User: A tryptophan, in a stretch rich in phenylalanine, stands out at this site on a chalcone isomerase domain-containing protein from an Alphaproteobacteria bacterium. How does a 70-residue minibinder meet it?

Target: MFNKFCLIFTLITLSYSNLVYSNPQNGIEEDQKTINILNNYFSRQTMVGKANFKFLFWNMYDAKLISESGSYPSNKFALILKYNKDFSKKSVVDETINQLKKQKTFNEKELKEVNALLNKAFRKIKKNNKFIGIKNNDEAIFYFQNEKVLETDNSEFIKIFFDIWLRENSQNPKFTQELLGKTKG

Starting binder: QEEFDFDAFSDEELEDLLVGMAIFIKAMADSDDEEDREEIEAVLRELSKHPNPEVRRETAELWKLFKKAQ

This is the structural model for those sequences.
């Protein structure tokens, strides 16, 4: 029938990639600028998991989850998104709000607050741009293209934002399981 | 990748696809990637031939959105 629903990013997810890393980074496979940013918050940087998000055959972004121990749940972790497509700022903010609305009902004041935070965190995206969301205990810090764009201690926002990708009942369970480093059957 | 057989999609899969196409077209409004535009067009052409007339009508709305986004 018509619309509204749902679950658009749950479509088709592939798992595999390839193997072999010839070397040298500390196991998270990131450039030195990213490693330096994370060193402000982490004493160690260990990959929890990685996943690729696709819609049909379009590769939308690659995601990595990093923690000190390589375990999740954790009070300290980083989510790294590397985009494979261009996206307008408006479309990213609007879609993020749609994903938050799958978790709770918002009143007008709450939507205004969330919209303001998302407009600080997100920019117009070009292919290969990188977004880093860091949860450091009771606060979150966001970087876009190596610049800090938002720091917040709004605990509800922090939880529901990262829960887009990480919650047990996420909209894309296969993607979430890969990102959490769990083995597939 | 161009091997999706949309005639084999369930009604629920088609609804999700049509919603996702709208979101993707809007998200790509500022994209300079001509290959993505050609691929979107190819998907819309296949959906325009779908045996379900509701799919064809919704695809016509996606065409309007796609043309406006150019």
């Amino acid at each position: 029938m018509f619309n509204k629903f749902c679950l658009i990013f749950t479509l088709i997810t592939l798992s595999y990639s390839n193997l072999v890393y010839s070397n040298p980074q500390n196991g998270i496979e990131e450039d030195q600028k990213t490693i330096n940013i994370l060193n402000n918050y982490f004493s160690r940087q260990t990959m929890v998991g990685k996943a690729n998000f696709k819609f049909l055959f379009w590769n939308m972004y690659d995601a990595k989850l990093i923690s000190e121990s390589g375990s999740y749940p954790s009070n300290k972790f980083a989510l790294i998104l590397k985009y494979n497509k261009d996206f307008s700022k408006k479309s990213v903010v609007d879609e993020t709000i749609n994903q938050l609305k799958k978790q709770k009902t918002f009143n007008e004041k709450e939507l205004k607050e969330v919209n303001a935070l998302l407009n600080k965190a997100f920019r117009k995206i070009k292919k290969n741009n990188k977004f880093i969301g860091i949860k450091n205990n009771d606060e979150a810090i966001f970087y876009f293209q190596n610049e800090k764009v938002l720091e917040t201690d709004n605990s509800e926002f922090i939880k529901i934002f990262f829960d887009i990708w990480l919650r047990e009942n996420s909209q894309n369970p296969k993607f979430t399981q890969e990102l959490l480093g769990k083995t597939k059957g | 990748q161009e091997e999706f057989d949309f005639d084999a999609f369930s009604d629920e899969e088609l609804e999700d696809l049509l919603v996702g196409m709208a979101i993707f077209i809007k998200a790509m409004a500022d994209s300079d990637d001509e290959e993505d535009r050609e691929e979107i067009e190819a998907v819309l052409r296949e959906l325009s031939k779908h045996p379900n007339p509701e799919v064809r009508r919704e695809t016509a709305e996606l065409w309007k959105l796609f043309k406006k986004a150019q």

Advisor: That is the target's Trp58, on a strand beside the Leu56–Phe57 loop. The binder's first two helices and N-terminal loop cover this hydrophobic patch, and the helices also reach the target's loop from Lys85 to Ser88. All structures and shifts in binding here are computed from modelled interfaces, not measured.

User: Taking the best design so far as the parent sequence at each step, what does L17Y+V19L+E58K do to the binder?

Advisor: Predicted affinity decreases. In helix 1, Tyr17 lies against the target's Phe55 and Leu56 just as leucine does, while binder positions 19 and 58 make no lasting contact. The binder's Ile23 even picks up the target's Glu95, so the contacts leave the decline unexplained.

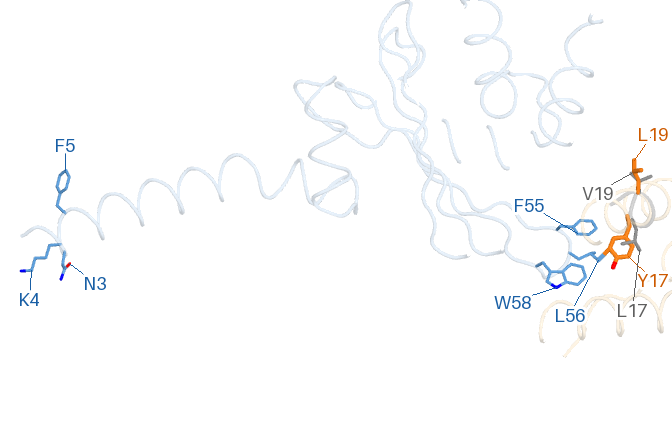
L17Y and V19L near Phe55, Leu56 and Trp58, with old side chains gray, new ones orange and target residues blue. Each close-up shows one of several predicted models, with close polar atoms joined by dashes; the description keeps to bonds found in a majority of the models.

User: What about A27L+D36L?

Advisor: The pair is predicted to be tolerated, and the parent sequence stays. The binder shifts: Leu27 keeps the target's Phe87 and reaches Ser91, but the backbone hydrogen bond to Ser88 disappears. In helix 2, Leu36 trades a salt bridge with the target's Lys85 for packing against Trp58 as well as that lysine. Gains and losses may cancel.

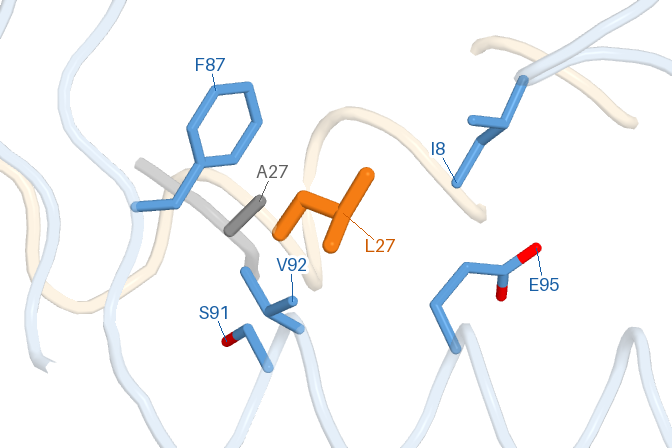
A27L beside the target's Phe87, Ser91 and Val92.

User: And D33V+D36N+E54K?

Advisor: This step is predicted to be damaging. Neutral Asn36 only hydrogen-bonds to the target's Lys85, giving up the salt bridge and packing with no new hydrophobic contact in return, which may be the cost. The binder also moves; its Val33 merely grazes the target's Asp86, and position 54 stays off the interface.

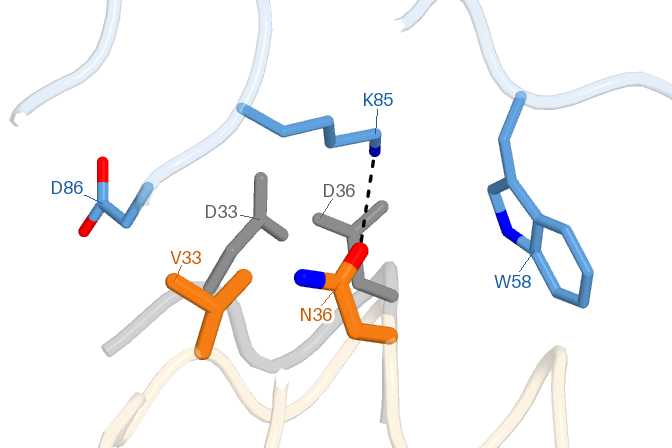
D36N and D33V near the target's Trp58, Lys85 and Asp86.

User: How does D30S+S31K+E54W fare?

Advisor: Predicted affinity decreases. In the loop after helix 1, Asp30 skims the target's Ser88 and Lys124, whereas serine skims Asp86. Lys31 loses a faint touch on Asp86, and Trp54 has no steady partner. Such marginal contacts offer no clear explanation.

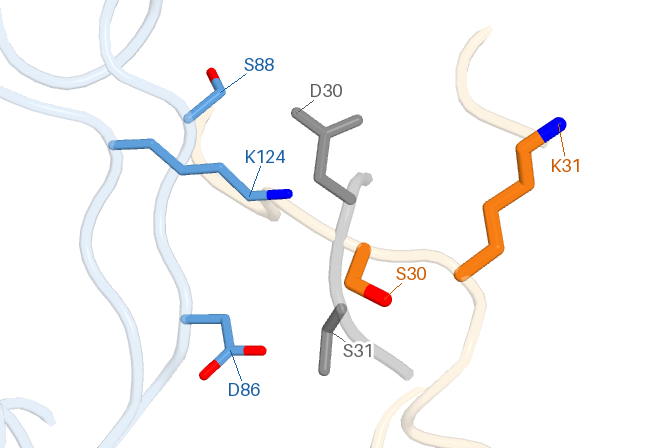
D30S and S31K by the target's Asp86, Ser88 and Lys124.

User: What happens with M28T+D36L?

Advisor: Predicted affinity increases, and this becomes the parent sequence. Leu36 again replaces the salt bridge with packing on the target's Trp58 and Lys85, whose indole ring and long carbon chain plausibly suit a leucine. Position 28 switches from Lys85 to Phe87, and the binder's Ser31 now touches and hydrogen-bonds to Asp86. Neither change appears alone, so the credit is shared.

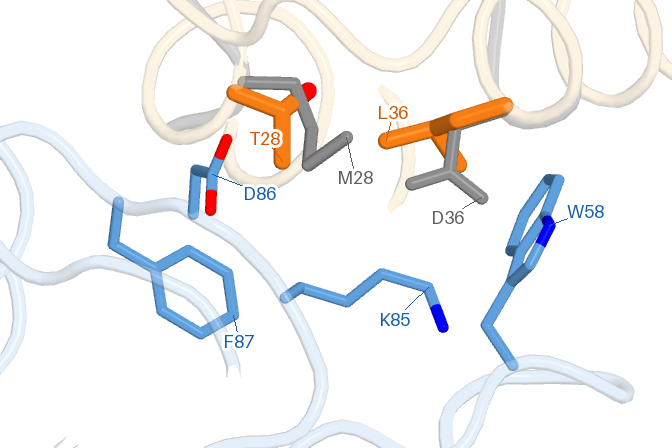
D36L and M28T with the target's Trp58, Lys85, Asp86 and Phe87.

User: What comes of D32E+E39D?

Advisor: Both acids keep their charge, yet the pair is predicted to be damaging. Asp39, in helix 2, still contacts the target's Phe57 and Trp58 and hydrogen-bonds to the latter, while loop position 32 remains peripheral. The binder shifts, perhaps to accommodate the shorter side chain, but the contacts settle little.

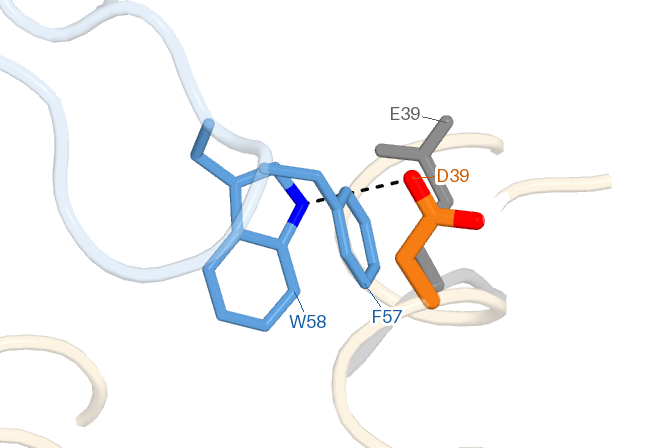
E39D against the target's Phe57 and Trp58.

User: And K26E+L36F+E39K?

Advisor: Predicted affinity decreases sharply. Lys39 loses the hydrogen bond to the target's Trp58, Phe36 keeps Trp58 but leaves Lys85, and Glu26 only brushes Ser88 and Ser91. As the binder moves, its Thr28 and Ser31 let go of Phe87 and Asp86. A new salt bridge from its Asp33 to Lys85 apparently cannot make up for this.

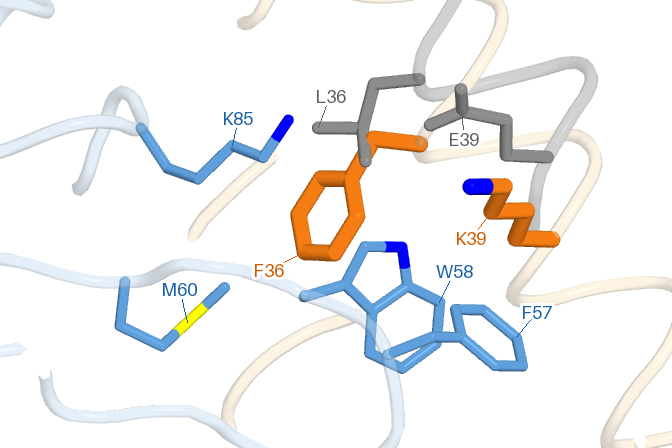
E39K and L36F around the target's Phe57, Trp58 and Lys85.

User: What does F4H+F9D+L36A do?

Advisor: It is predicted to be severely damaging. His4, in the N-terminal loop, loses phenylalanine's hold on the target's Leu56 and Phe57, and little Ala36 reaches neither Trp58 nor Lys85. Position 9 has no steady contact either way. The shifted binder gains a Glu39 salt bridge to Lys85 but loses Ser31's hydrogen bond. Uncovering hydrophobic surface on both sides is a likely cause.

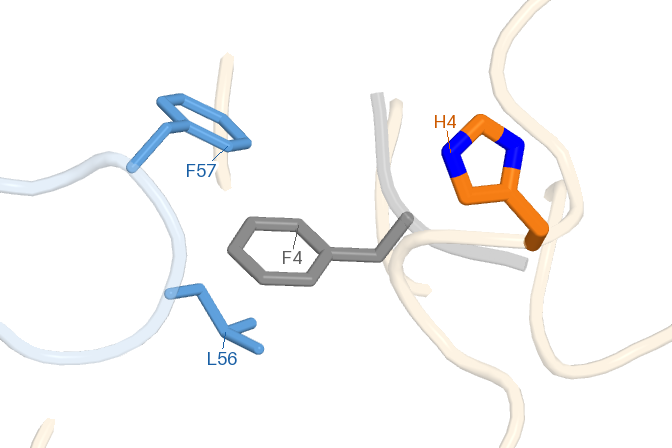
F4H next to the target's Leu56 and Phe57.

User: How about A27G+L36M?

Advisor: Here predicted affinity decreases. Gly27 preserves the backbone hydrogen bond to the target's Ser88, but Met36 touches only Lys85 and misses Trp58. That lost contact could matter, as could glycine's tendency to loosen a helix.

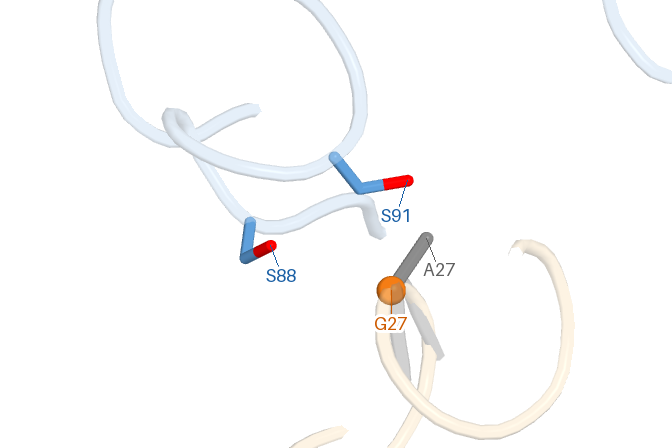
A27G near the target's Ser88 and Ser91, with the old binder laid onto the new pose.

User: And F6S+L17M+E39L?

Advisor: The prediction is a steep decrease in affinity, with no reliable placement of the binder, so new contacts cannot be read. In the parent sequence, Phe6 covers the target's Leu56, Leu17 covers Phe55 and Leu56, and Glu39 hydrogen-bonds to Trp58. Serine offers little hydrophobic surface and leucine's side chain cannot hydrogen-bond, but no single change can be blamed.

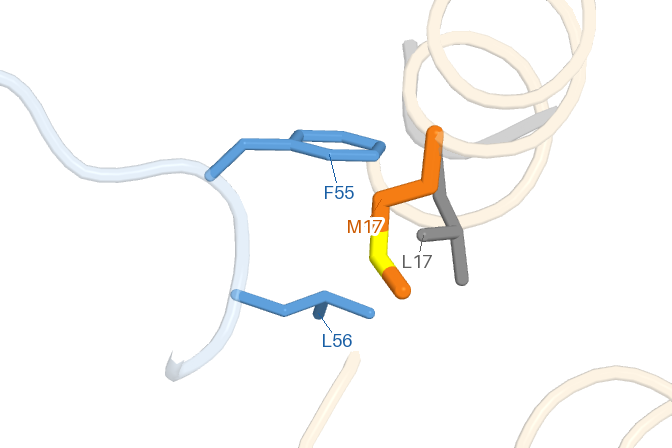
L17M by the target's Phe55 and Leu56, with the variant laid onto the earlier design's pose.

User: What follows from F4Y+A27L+D30E?

Advisor: This step is predicted to be advantageous, and it becomes the parent sequence. Tyr4 keeps a ring against the target's Leu56 and Phe57 and adds a hydrogen bond to the Leu56 backbone. Leu27 packs against Phe87, Ser91 and Val92, this time retaining the backbone bond to Ser88. The longer Glu30 settles on Ser88, although the binder's Ser31 loses its packing on Asp86. Any of the three changes may contribute.

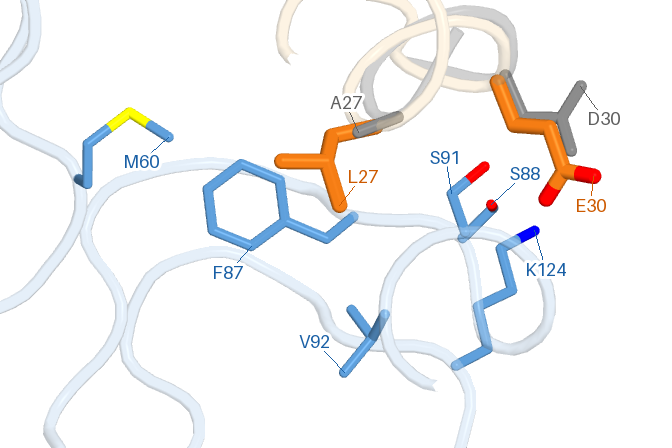
A27L and D30E among the target's Phe87, Ser88, Ser91 and Val92.

User: What about L27E+V43I?

Advisor: A large decrease in affinity is predicted. Glu27 loses the target's Val92 and the Ser88 backbone bond, and brings a negative charge close to Glu95, probably causing repulsion. In helix 2, Ile43 keeps Leu56 and Trp58 but drops Phe57. The binder's Phe6 also leaves Leu56, while Tyr4 gains a hydrogen bond to the Phe57 backbone.

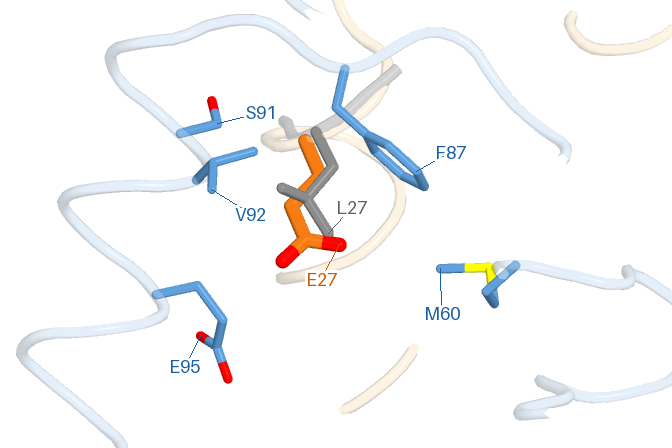
L27E near the target's Phe87, Ser91, Val92 and Glu95.

User: And Q1P+F6W+A29E?

Advisor: Predicted affinity holds steady, so the parent sequence is kept. Trp6 covers the target's Leu56 as phenylalanine does. Pro1 reaches Phe57 and Glu29 hydrogen-bonds to Ser88 and Ser91, but these loop contacts bring no evident net benefit.

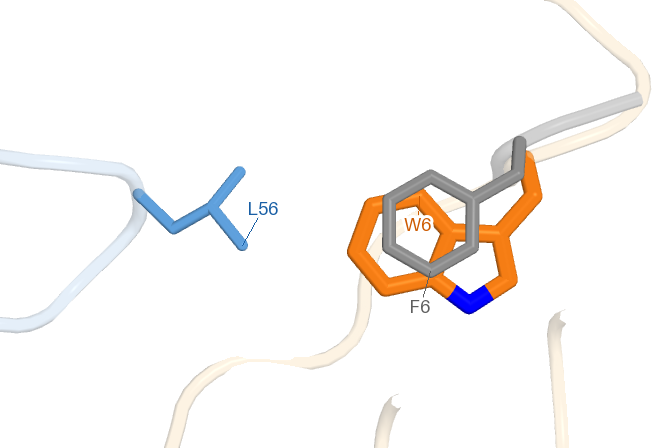
F6W beside the target's Leu56.

User: How does Q1P+A22F+I23V compare?

Advisor: It is predicted to be tolerated, without displacing the parent sequence. In helix 1, the smaller Val23 still meets the target's Glu95. Neither Phe22 nor, this time, Pro1 finds a steady partner.

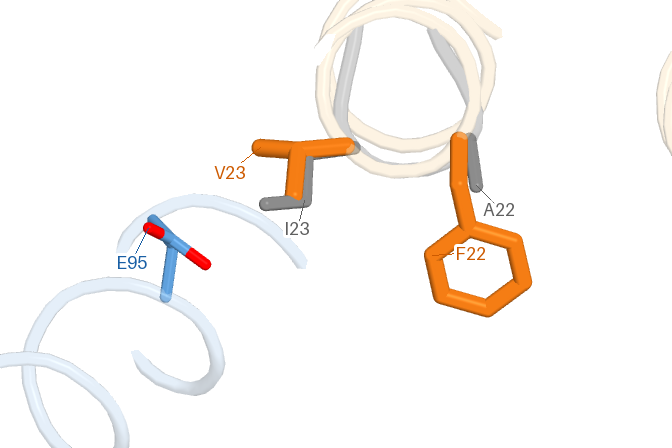
I23V and A22F near the target's Glu95.

User: And E2P+I23V?

Advisor: Predicted affinity is essentially unchanged, and the parent sequence stands. Val23 again keeps the target's Glu95. Pro2 rests on Phe57, which glutamate only grazes, and Tyr4 adds a hydrogen bond to that residue's backbone, with no apparent gain.

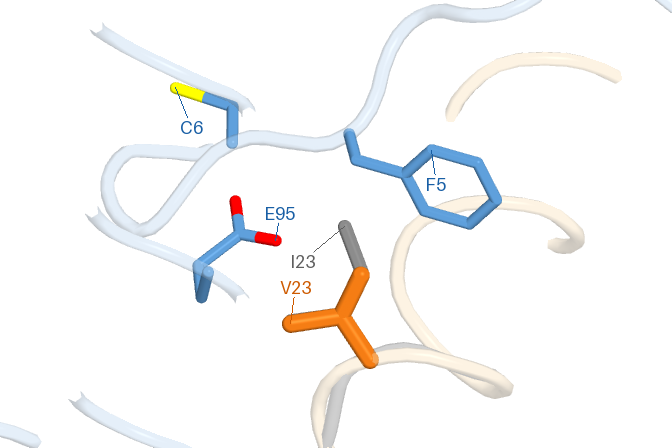
I23V by the target's Phe5, Cys6 and Glu95, with the old binder laid onto the new pose.

User: Which design is best overall?

Advisor: The one carrying F4Y+A27L+M28T+D30E+D36L, whose interface is confidently modelled and whose predicted affinity is far above the start: QEEYDFDAFSDEELEDLLVGMAIFIKLTAESDDEELREEIEAVLRELSKHPNPEVRRETAELWKLFKKAQ

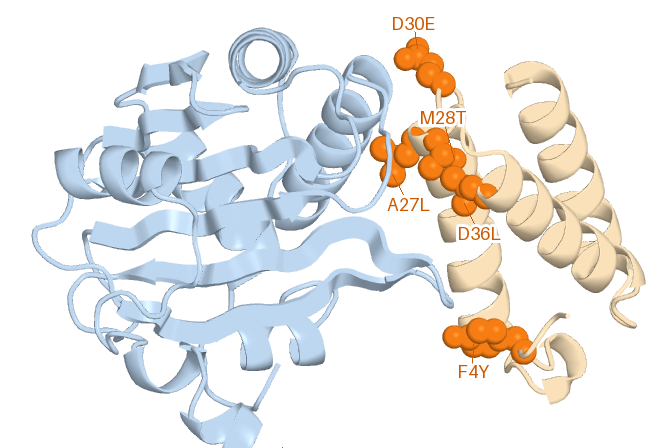
The final complex, with the target pale blue, the binder pale orange and side chains that differ from the start as orange spheres.

User: What does this target want from a binder?

Advisor: The predictions favor broad hydrophobic cover of the target's Phe55 through Trp58. That means aromatic rings at binder positions 4 and 6, with tyrosine at 4 adding a hydrogen bond, supported by Leu17, Met21, Phe24, Ile40 and Val43. Leucine at 36 spans Trp58 and Lys85, and glutamate at 39 hydrogen-bonds to Trp58. At the target's Phe87, Ser88 and Val92, they favor Leu27 with its backbone bond intact, alongside Thr28 and Glu30.

Since changes come in groups, the cautions are inferences: avoid an acid at 27 near the target's Glu95, polar replacements that strip the packing at 4 and 6, and substitutions that disturb Leu36 or Glu39. Extra contacts from the binder's N-terminal tip bring little predicted benefit.